The starting design was an antibody Fv directed at the U6 snRNA-associated Sm-like protein LSm6 of Candida glabrata. It sat mainly across the target's strands and adjoining loops, with both chains making contact. All structures and effects on binding described here were predicted by a model, and none was measured.

Target sequence: MAEESVSTQFLSNIIGKPVHVKLYSGMLYSGVLESIDGFMNVALSETREHYEHPNNNLLKKYASDVFLRGTQVMYISEA

Starting design, numbered sequentially along each chain: VH: QVQLVQSGAEVKKPGASVKVSCKASGYTITTKRLHWVRQAPGQGLEWMGYILPFAGRTKYNEKFRGKATMTSDTSASTAYMELSSLRSDDTAVYYCARPPSRGSYAAYWGQGTTVTVSS VL: DIVMTQSPSTLSASVGDRVTITCKASQDTFGFTAWYQQKPGKAPKLLISDLDNLVSGVPSRFSGSGSGTEFTLTISSLQPDDFATYFCQQSEYGEWTFGQGTKLEIK

Predicted starting complex, target first:
């Protein structure tokens, strides 16, 4: 049986907190972690999009929740 | 459809405590932050903090740290806010409020609970 | 801490007027802002989310606009039902700050 590829306990401990989500594309999303599953599919709220680093100029903000496919996600960290 | 129903009005003496309840229906209470907001007579809205019931995580406005305690009972779909060491300036209407399933703002409000502190 | 300042504190207007209420933030809100209407004895009602998103069921005479540091609520043609107190709000990762309120009164 396949196990989840990411510790859901770690990620559950950061639900509701501001996070950075880095994609393999180089895009960085900063927002509140609303939900996550064991495949790193992520829902964020109050989301800001930057290229590579959060100190770069804001590229875009999102009025509604942003969904990021786990296959695109390189890492998630608390902000 | 989401509904938040709060406990009834309370009259308390200085030094007492009060526990306000907020019962949720139409959604699972664990899925979103539940916020508490107070409004003193004739005054504006003041954010007190939130609870995220799924994780048991709370965040308090620093003004209310030590005064307010937010808890939840997920099996009863109910959140609680307890005020300790009541003073006359704790007299206010206390609201529970939450965002919609997608969003960050208070789309849903309880009817408010009036707490009156008088000697 | 971010400070949210509404102006004016009280606004007198007549039915049919166009009114504008302004909120200034001491820090960039990135447009994560909202507007509420409150009538005496009632809970607030959400009107505008995310700077300019009109909430479903809110009359189209209400609109939001502005920037991350200065944003407005506009009522294009004031109706009798619109005399109330209005609050702006910002959200910083789920932590809320409200403006002090603007009471809109009949002239």
């Amino acid at each position: 049986m396949a196990e989840e590829s990411v510790s859901t306990q770690f990620l559950s401990n950061i639900i509701g907190k501001p996070v950075h989500v880095k994609l393999y594309s180089g895009m960085l999303y900063s927002g509140v972690l609303e939900s996550i599953d064991g495949f790193m599919n992520v829902a964020l709220s109050e989301t800001r999009e930057h290229y590579e680093h959060p100190n770069n100029n804001l590229l875009k903000k999102y009025a509604s929740d942003v969904f990021l496919r786990g296959t695109q996600v390189m890492y998630i960290s608390e902000a | 459809q989401v509904q938040l129903v709060q406990s009834g009005a309370e009259v308390k003496k200085p030094g007492a405590s009060v526990k306000v309840s907020c019962k949720a229906s139409g959604y699972t209470i664990t899925t979103k932050r539940l916020h508490w907001v107070r409004q003193a007579p004739g005054q504006g809205l003041e954010w007190m903090g939130y609870i995220l019931p799924f994780a048991g995580r709370t965040k308090y406005n620093e003004k209310f740290r030590g005064k307010a305690t937010m808890t939840s009972d997920t099996s009863a779909s109910t959140a609680y806010m307890e005020l300790s060491s009541l003073r006359s300036d704790d007299t206010a209407v206390y609201y529970c409020a939450r965002p919609p399933s997608r969003g960050s703002y208070a789309a849903y409000w309880g009817q408010g609970t009036t707490v009156t502190v008088s000697s | 801490d971010i400070v949210m300042t509404q102006s004016p504190s009280t606004l007198s207007a007549s039915v049919g007027d166009r009114v504008t209420i302004t909120c200034k933030a001491s820090q960039d809100t990135f447009g994560f802002t909202a507007w509420y209407q409150q009538k005496p004895g009632k809970a607030p009602k959400l009107l505008i989310s995310d700077l300019d998103n009109l909430v479903s069921g809110v009359p189209s005479r209400f609109s939001g606009s502005g920037s991350g540091t200065e944003f407005t609520l506009t009522i294009s043609s004031l109706q009798p039902d619109d005399f109330a107190t209005y609050f702006c709000q910002q959200s910083e990762y789920g932590e809320w700050t409200f403006g002090q309120g603007t009471k809109l009164e009949i002239k």

Heavy-chain Lys32 and Arg33 formed salt bridges with target Glu34, heavy-chain Arg102 paired with target Asp65, and heavy-chain Arg57 hydrogen-bonded to the target backbone. Target Glu46 received hydrogen bonds from heavy-chain Ser104 and light-chain Ser91, Tyr93 and Gly94. Light-chain Phe30, Phe32 and Tyr93 supplied aromatic packing. Each variant was built on, and compared with, the best design so far, called the working design.

With heavy-chain Arg57Thr + Arg102Ser + light-chain Tyr93Ser, binding was expected to decrease relative to the starting design. Heavy-chain Arg57 had bonded to the backbone of target Asn13 and Ile15, heavy-chain Arg102 had lain against target Asp65 and Phe67, and light-chain Tyr93 had covered target Pro18, Gly31, Val32 and Arg48. Short side chains probably could not span all these contacts, but the variant could not be placed reliably on the target.

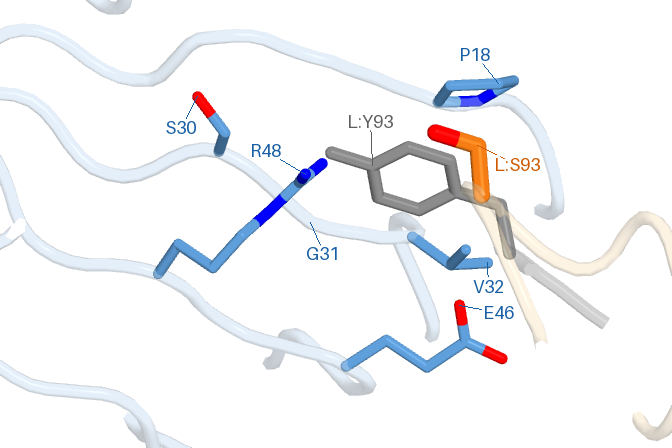
Light-chain Tyr93Ser is shown with the old side chain in gray, the new in orange, and target residues including Pro18, Val32 and Arg48 in blue. In every panel, a dashed line is a polar contact in that particular model; the text follows the consensus of the predictions, so the two can differ.

Carrying heavy-chain Lys32Arg + Arg102Ser, the modelled complex appeared more stable than the starting one. In CDR-H1, Arg32 kept the salt bridge to target Glu34 and added one to Asp65, plausibly because its broad guanidinium group could serve both carboxylates. In CDR-H3, Ser102 exchanged the arginine's salt bridge and packing for a hydrogen bond to the backbone of target Asp65. Heavy-chain Arg57 gained a bond to the backbone of target Ser12, while light-chain Phe30 lost its packing against target Leu58. Both substitutions were carried forward as the working design.

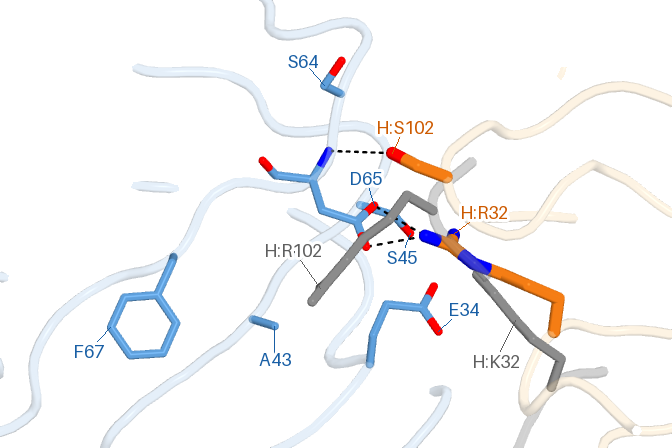
Heavy-chain Lys32Arg + Arg102Ser is shown with target Glu34, Asp65 and Phe67.

When heavy-chain Ser104Lys + light-chain Phe32Ile + Tyr93His was introduced, the antibody was predicted to be a much looser partner. Heavy-chain Ser104 had hydrogen-bonded to target Glu46, and light-chain Phe32 had rested on target Glu46, Arg48 and Lys61. Lysine could in principle pair with the glutamate, but its length, or the smaller replacements for both rings, may have spoiled the fit. No dependable structure showed which.

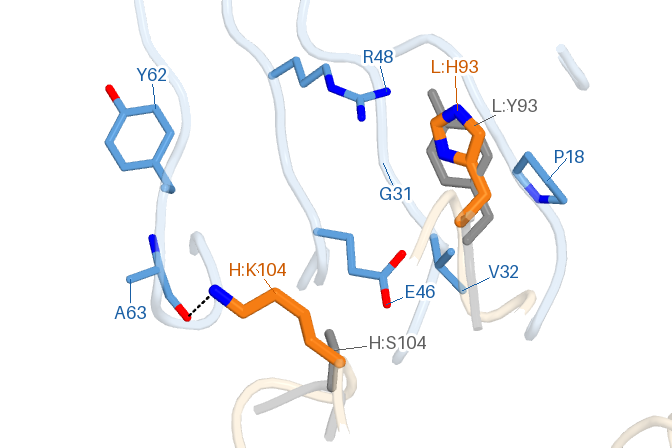
Heavy-chain Ser104Lys + light-chain Tyr93His is shown with target Pro18, Glu46 and Arg48.

Predicted affinity after heavy-chain Gly103Trp + light-chain Phe32Trp + Tyr93Val was greatly reduced, and the binding geometry was uncertain. Heavy-chain Gly103 had only grazed target Ala63. The tryptophans may have been hard to accommodate together, while valine lacked both the tyrosine's ring and a polar side chain to offer target Arg48.

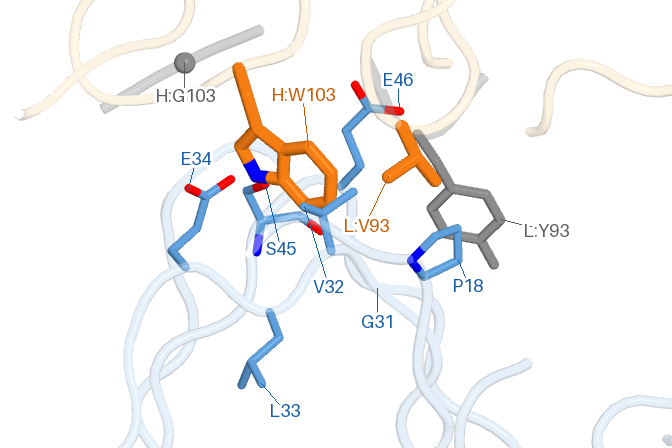
Heavy-chain Gly103Trp + light-chain Tyr93Val is overlaid on the earlier pose, with target Val32, Glu34 and Glu46.

With heavy-chain Arg33Tyr + Ser102Leu + light-chain Tyr93Phe, binding was expected to fall far below that of the working design. Heavy-chain Arg33 had engaged target Glu34 and the Gly16 backbone, and heavy-chain Ser102 the backbone of target Asp65. Removing a charge and the original hydroxyls plausibly weakened the polar network, although the new contacts could not be established.

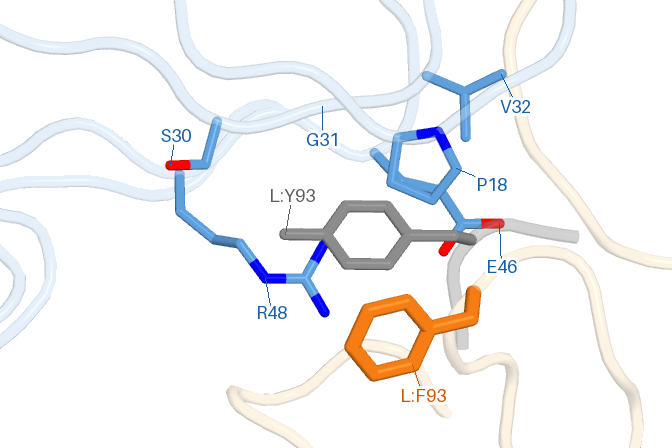
Light-chain Tyr93Phe is overlaid on the earlier pose, with target Pro18, Val32 and Arg48.

Carrying light-chain Phe30Asp + Gly94Lys, the computed complex appeared much less stable. Light-chain Phe30 had lightly brushed target Arg48, Leu58 and Lys61, and light-chain Gly94 had bonded through its backbone to target Glu46. Each new charge seemed complementary to its surroundings, so these contacts did not explain the result. No reliable structure emerged, and neither substitution could be blamed individually.

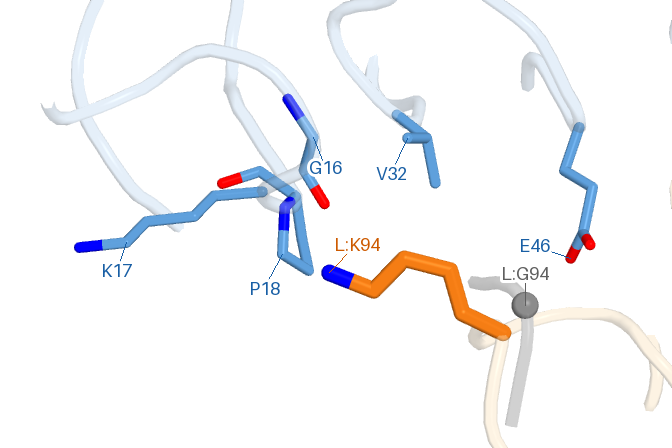
Light-chain Gly94Lys is overlaid on the earlier pose, with target Lys17, Val32 and Glu46.

Engineered with light-chain Phe30Tyr + Glu92Leu + Tyr93Leu, the antibody was predicted to bind far more loosely, with no well-defined placement. Light-chain Phe30 and Glu92 had made only marginal contact, the latter with target Glu46. The most obvious loss was therefore light-chain Tyr93, whose flat ring and hydrogen bond to target Arg48 a branched leucine would probably not reproduce.

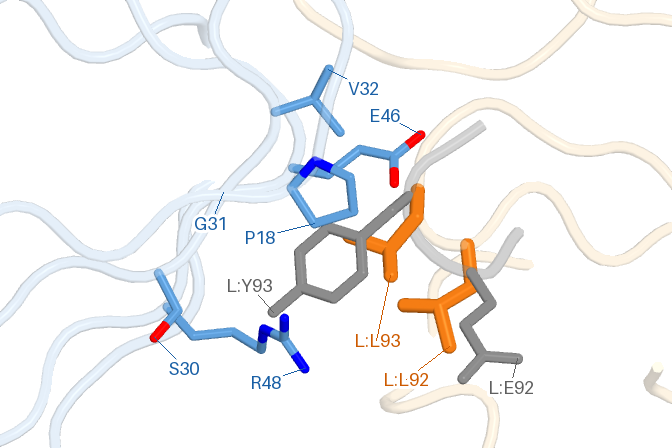
Light-chain Glu92Leu + Tyr93Leu is shown with target Pro18, Glu46 and Arg48.

Computed affinity after heavy-chain Arg33Tyr + light-chain Gly94Ser was sharply reduced. A neutral tyrosine could not keep the salt bridge to target Glu34, whereas serine could in principle retain the backbone bond to target Glu46. This suggested the lost arginine as a cause, though there was no trustworthy structure to confirm it.

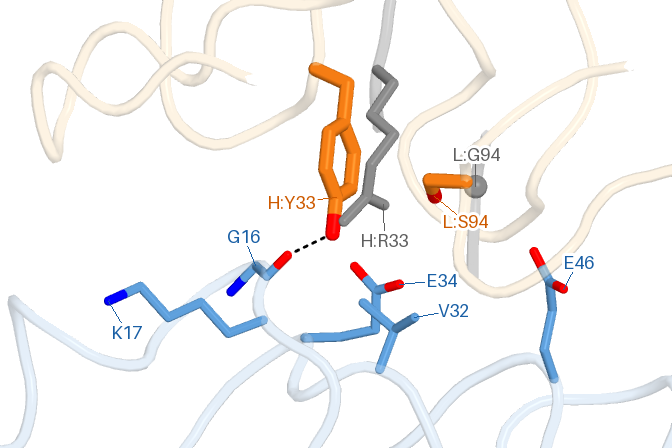
Heavy-chain Arg33Tyr + light-chain Gly94Ser is shown with target Gly16, Glu34 and Glu46.

Once heavy-chain Leu52Ile + light-chain Asp50Leu + Ser91Asn was introduced, binding was expected to decrease substantially. Heavy-chain Leu52 had skimmed target Ile15 and Gly16, light-chain Asp50 had rested against target Ala63, and light-chain Ser91 had hydrogen-bonded to target Glu46. The longer asparagine may have disturbed that bond, or leucine may have suited the aspartate's site poorly. The new arrangement remained unresolved.

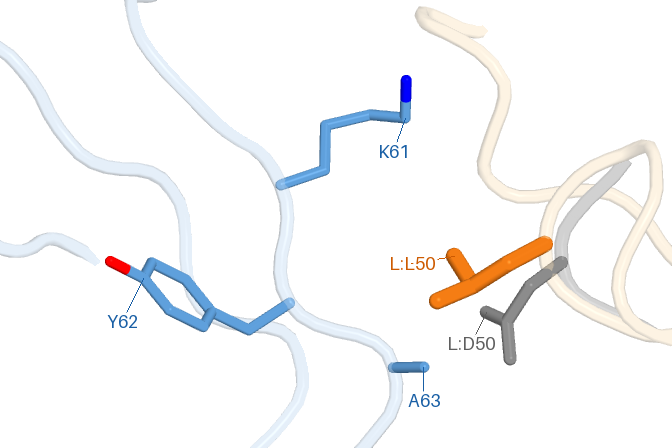
Light-chain Asp50Leu is shown with target Lys61, Tyr62 and Ala63.

Carrying light-chain Phe32Asp + Ser91Lys + Tyr93Phe, the modelled complex appeared far less stable and had no clear geometry. All three original residues had contacted target Glu46. Replacing a ring with a like charge near that glutamate, and a compact hydrogen-bond donor with a long lysine, plausibly disrupted the site.

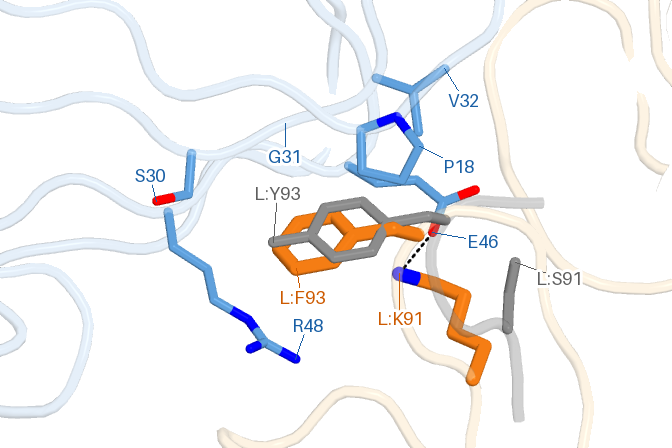
Light-chain Ser91Lys + Tyr93Phe is shown with target Val32, Glu46 and Arg48.

With light-chain Asp50Phe + Tyr93Val built in, the antibody was predicted to be a much weaker partner. A bulky ring replaced the small acid beside target Ala63, while the ring covering target Pro18, Gly31 and Val32 was removed. Crowding at one site or a gap at the other could have been responsible, but the variant's position was too uncertain to tell.

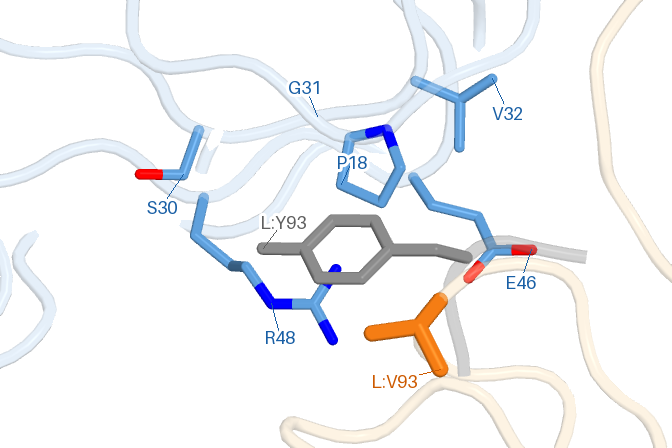
Light-chain Tyr93Val is overlaid on the earlier pose, with target Pro18, Gly31 and Val32.

Predicted affinity after heavy-chain Arg33Phe + Arg57Ser + light-chain Tyr93Phe was greatly reduced, and no binding mode could be assigned. Heavy-chain Arg57 had lain near the like charge of target Lys17 while bonding to the backbone of target Ser12 and Ile15. Any relief of that repulsion was apparently outweighed by the loss of both guanidinium groups and the tyrosine hydroxyl.

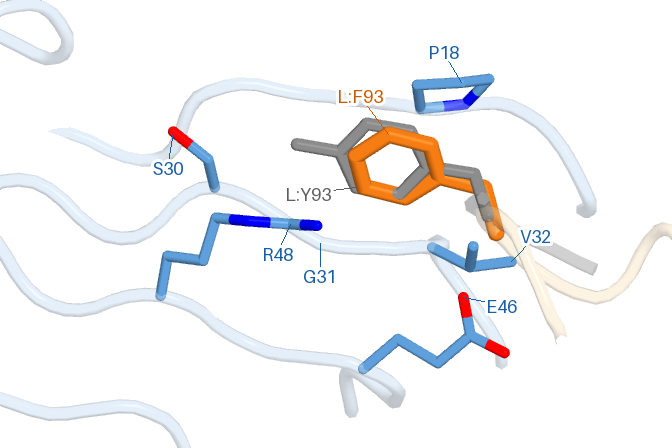
Light-chain Tyr93Phe is shown with target Pro18, Glu46 and Arg48.

With heavy-chain Arg57Ile + light-chain Tyr93Ser, binding was expected to drop steeply. The isoleucine side chain could donate no hydrogen bonds to the target backbone, and serine offered little surface to target Pro18 and Val32. Either loss may have mattered, but the variant's own contacts could not be read with confidence.

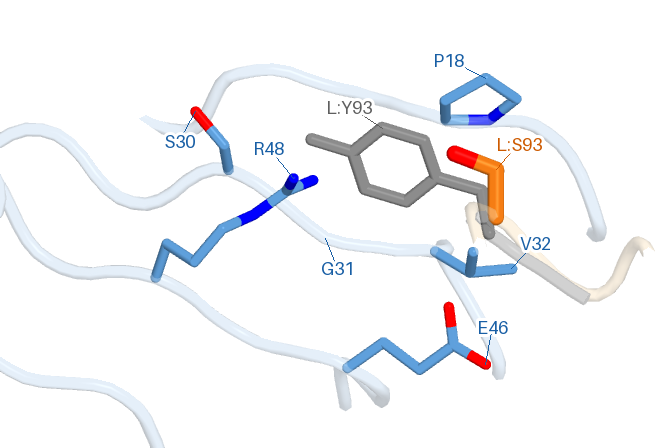
Light-chain Tyr93Ser is shown with target Pro18, Val32 and Arg48.

Carrying light-chain Gly31Val + Leu51Asp + Gly94Lys, the modelled complex appeared far more stable than with the working design. In CDR-L3, Lys94 kept the backbone bond to target Glu46 and added a salt bridge to target Glu34, a hydrogen bond to Ser45, and packing against Val32 and Glu46. Target Lys61 gained a backbone hydrogen bond from light-chain Val31 and a salt bridge from light-chain Asp51, at positions that had made little or no contact. Light-chain Thr29 also bonded to target Arg48, and light-chain Phe32 reached target Tyr62 and Ala63. Against this, heavy-chain Arg32 lost both salt bridges and heavy-chain Arg57 its bond to target Ser12.

The same lysine had fared poorly alongside light-chain Phe30Asp, so its value may have depended on the accompanying changes. All three substitutions entered the working design.

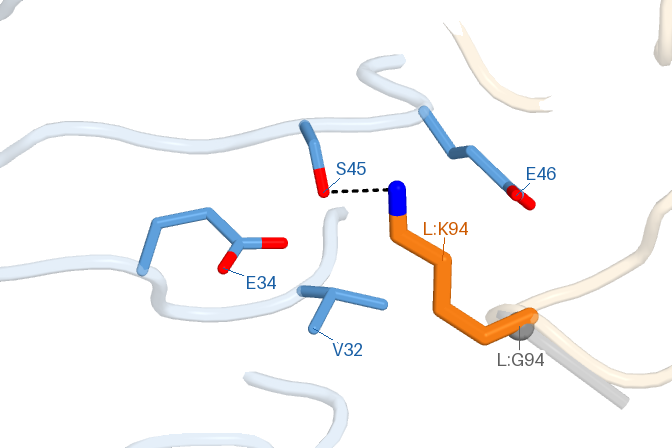
Light-chain Gly94Lys is shown with target Val32, Glu34, Ser45 and Glu46.

When light-chain Phe30Tyr + Lys94Ser was introduced, the antibody was predicted to be a looser partner than the new working design. Light-chain Ser94 hydrogen-bonded to target Glu46 but lacked the lysine's packing and its links to target Glu34 and Ser45. Light-chain Tyr30 stayed against target Leu58 but no longer against Arg48. New contacts from heavy-chain Ala55 to target Ile15 and heavy-chain Ser102 to target Asp65 did not compensate, consistent with a benefit from the lysine's reach and charge.

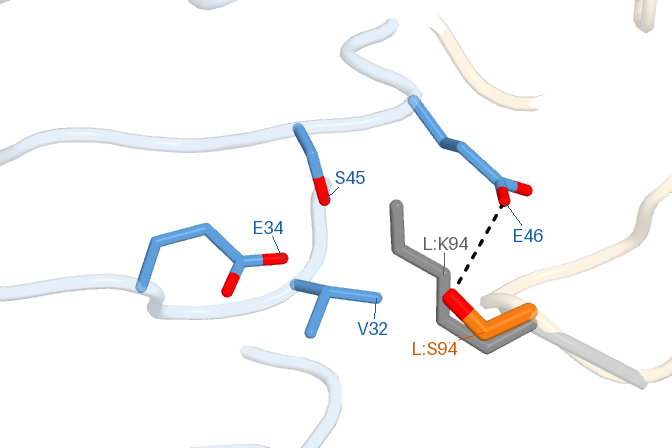
Light-chain Lys94Ser is shown with target Val32, Glu34, Ser45 and Glu46.

Computed affinity after light-chain Phe32Trp + Asp50Glu was reduced. Light-chain Trp32 still lay against target Lys61, Tyr62 and Ala63, and light-chain Glu50 against target Ala63. The larger side chains found no new partners, and the contacts did not account for the decline.

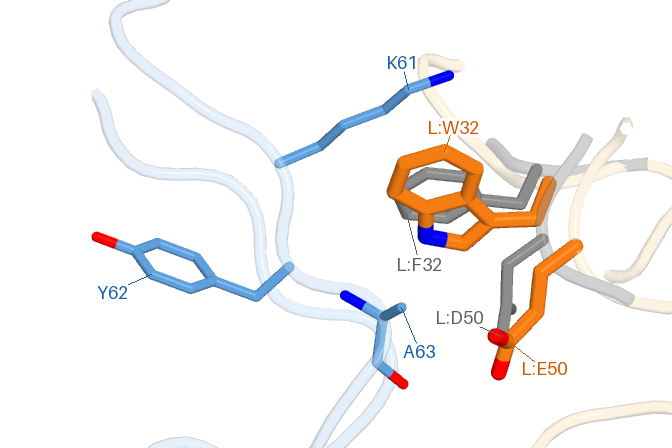
Light-chain Phe32Trp + Asp50Glu is shown with target Lys61, Tyr62 and Ala63.

With heavy-chain Arg33Pro + Ser102Asp + light-chain Phe30Thr, binding was expected to decrease. Heavy-chain Pro33 lost the salt bridge to target Glu34, and heavy-chain Asp102 made no persistent contact where serine had brushed target Ser64 and Asp65, perhaps through charge repulsion. Light-chain Thr30 remained against target Leu58 and traded packing against target Arg48 for a hydrogen bond. Heavy-chain Arg32 recovered its salt bridges, but target Glu46 lost a hydrogen bond from heavy-chain Ser104 and packing from light-chain Lys94.

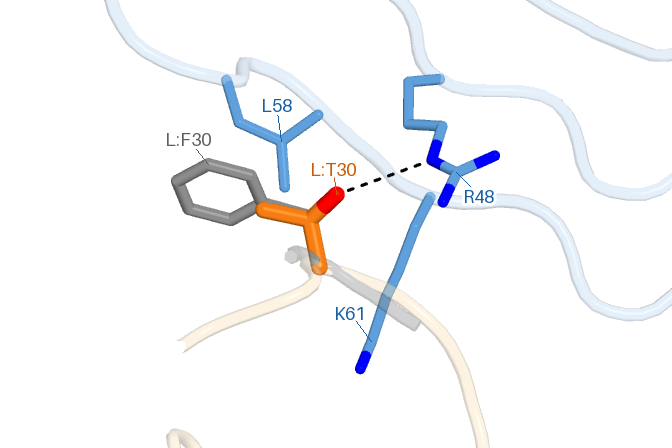
Light-chain Phe30Thr is shown with target Arg48, Leu58 and Lys61.

The best design overall carried heavy-chain Lys32Arg + Arg102Ser + light-chain Gly31Val + Leu51Asp + Gly94Lys. It was predicted to bind far better than the starting design, with moderate confidence in the modelled interface.

Final design: VH: QVQLVQSGAEVKKPGASVKVSCKASGYTITTRRLHWVRQAPGQGLEWMGYILPFAGRTKYNEKFRGKATMTSDTSASTAYMELSSLRSDDTAVYYCARPPSSGSYAAYWGQGTTVTVSS VL: DIVMTQSPSTLSASVGDRVTITCKASQDTFVFTAWYQQKPGKAPKLLISDDDNLVSGVPSRFSGSGSGTEFTLTISSLQPDDFATYFCQQSEYKEWTFGQGTKLEIK

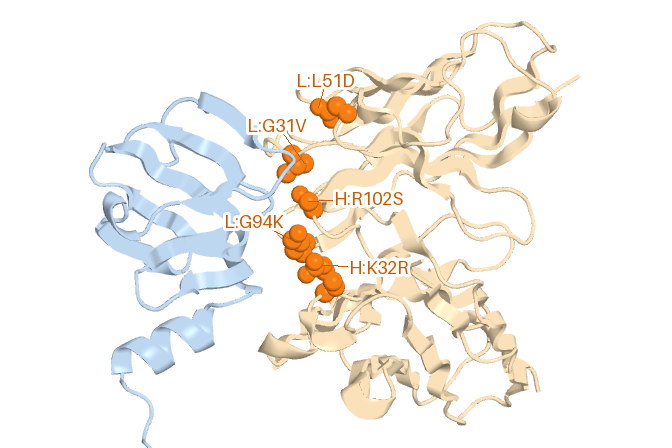
The whole final complex is shown with the target in pale blue, the binder in pale orange, and side chains that differ from the start as orange spheres.

Because no substitution was tested alone, the preferences at individual positions remained inferences. The predictions favored complementary charges on both sides of the site: long basic side chains at heavy-chain 33 and light-chain 94 for target Glu34, and an acid at light-chain 51 for target Lys61, supported by the backbone of light-chain Val31. Around target Glu46, they favored small hydrogen-bonding serines at heavy-chain 104 and light-chain 91, together with the CDR-L3 backbone. They also favored tyrosine at light-chain 93 over target Pro18, Gly31, Val32 and Arg48, phenylalanines at light-chain 30 and 32 against target Leu58 and Lys61 to Ala63, and arginine at heavy-chain 57 for the target backbone near Ile15.

The predictions disfavored every variant that replaced light-chain Tyr93, even with phenylalanine, or removed heavy-chain Arg33 or Arg57. They likewise went against variants that enlarged the serines beside target Glu46 or light-chain Asp50 beside target Ala63, or that placed aspartate at light-chain 30 or 32.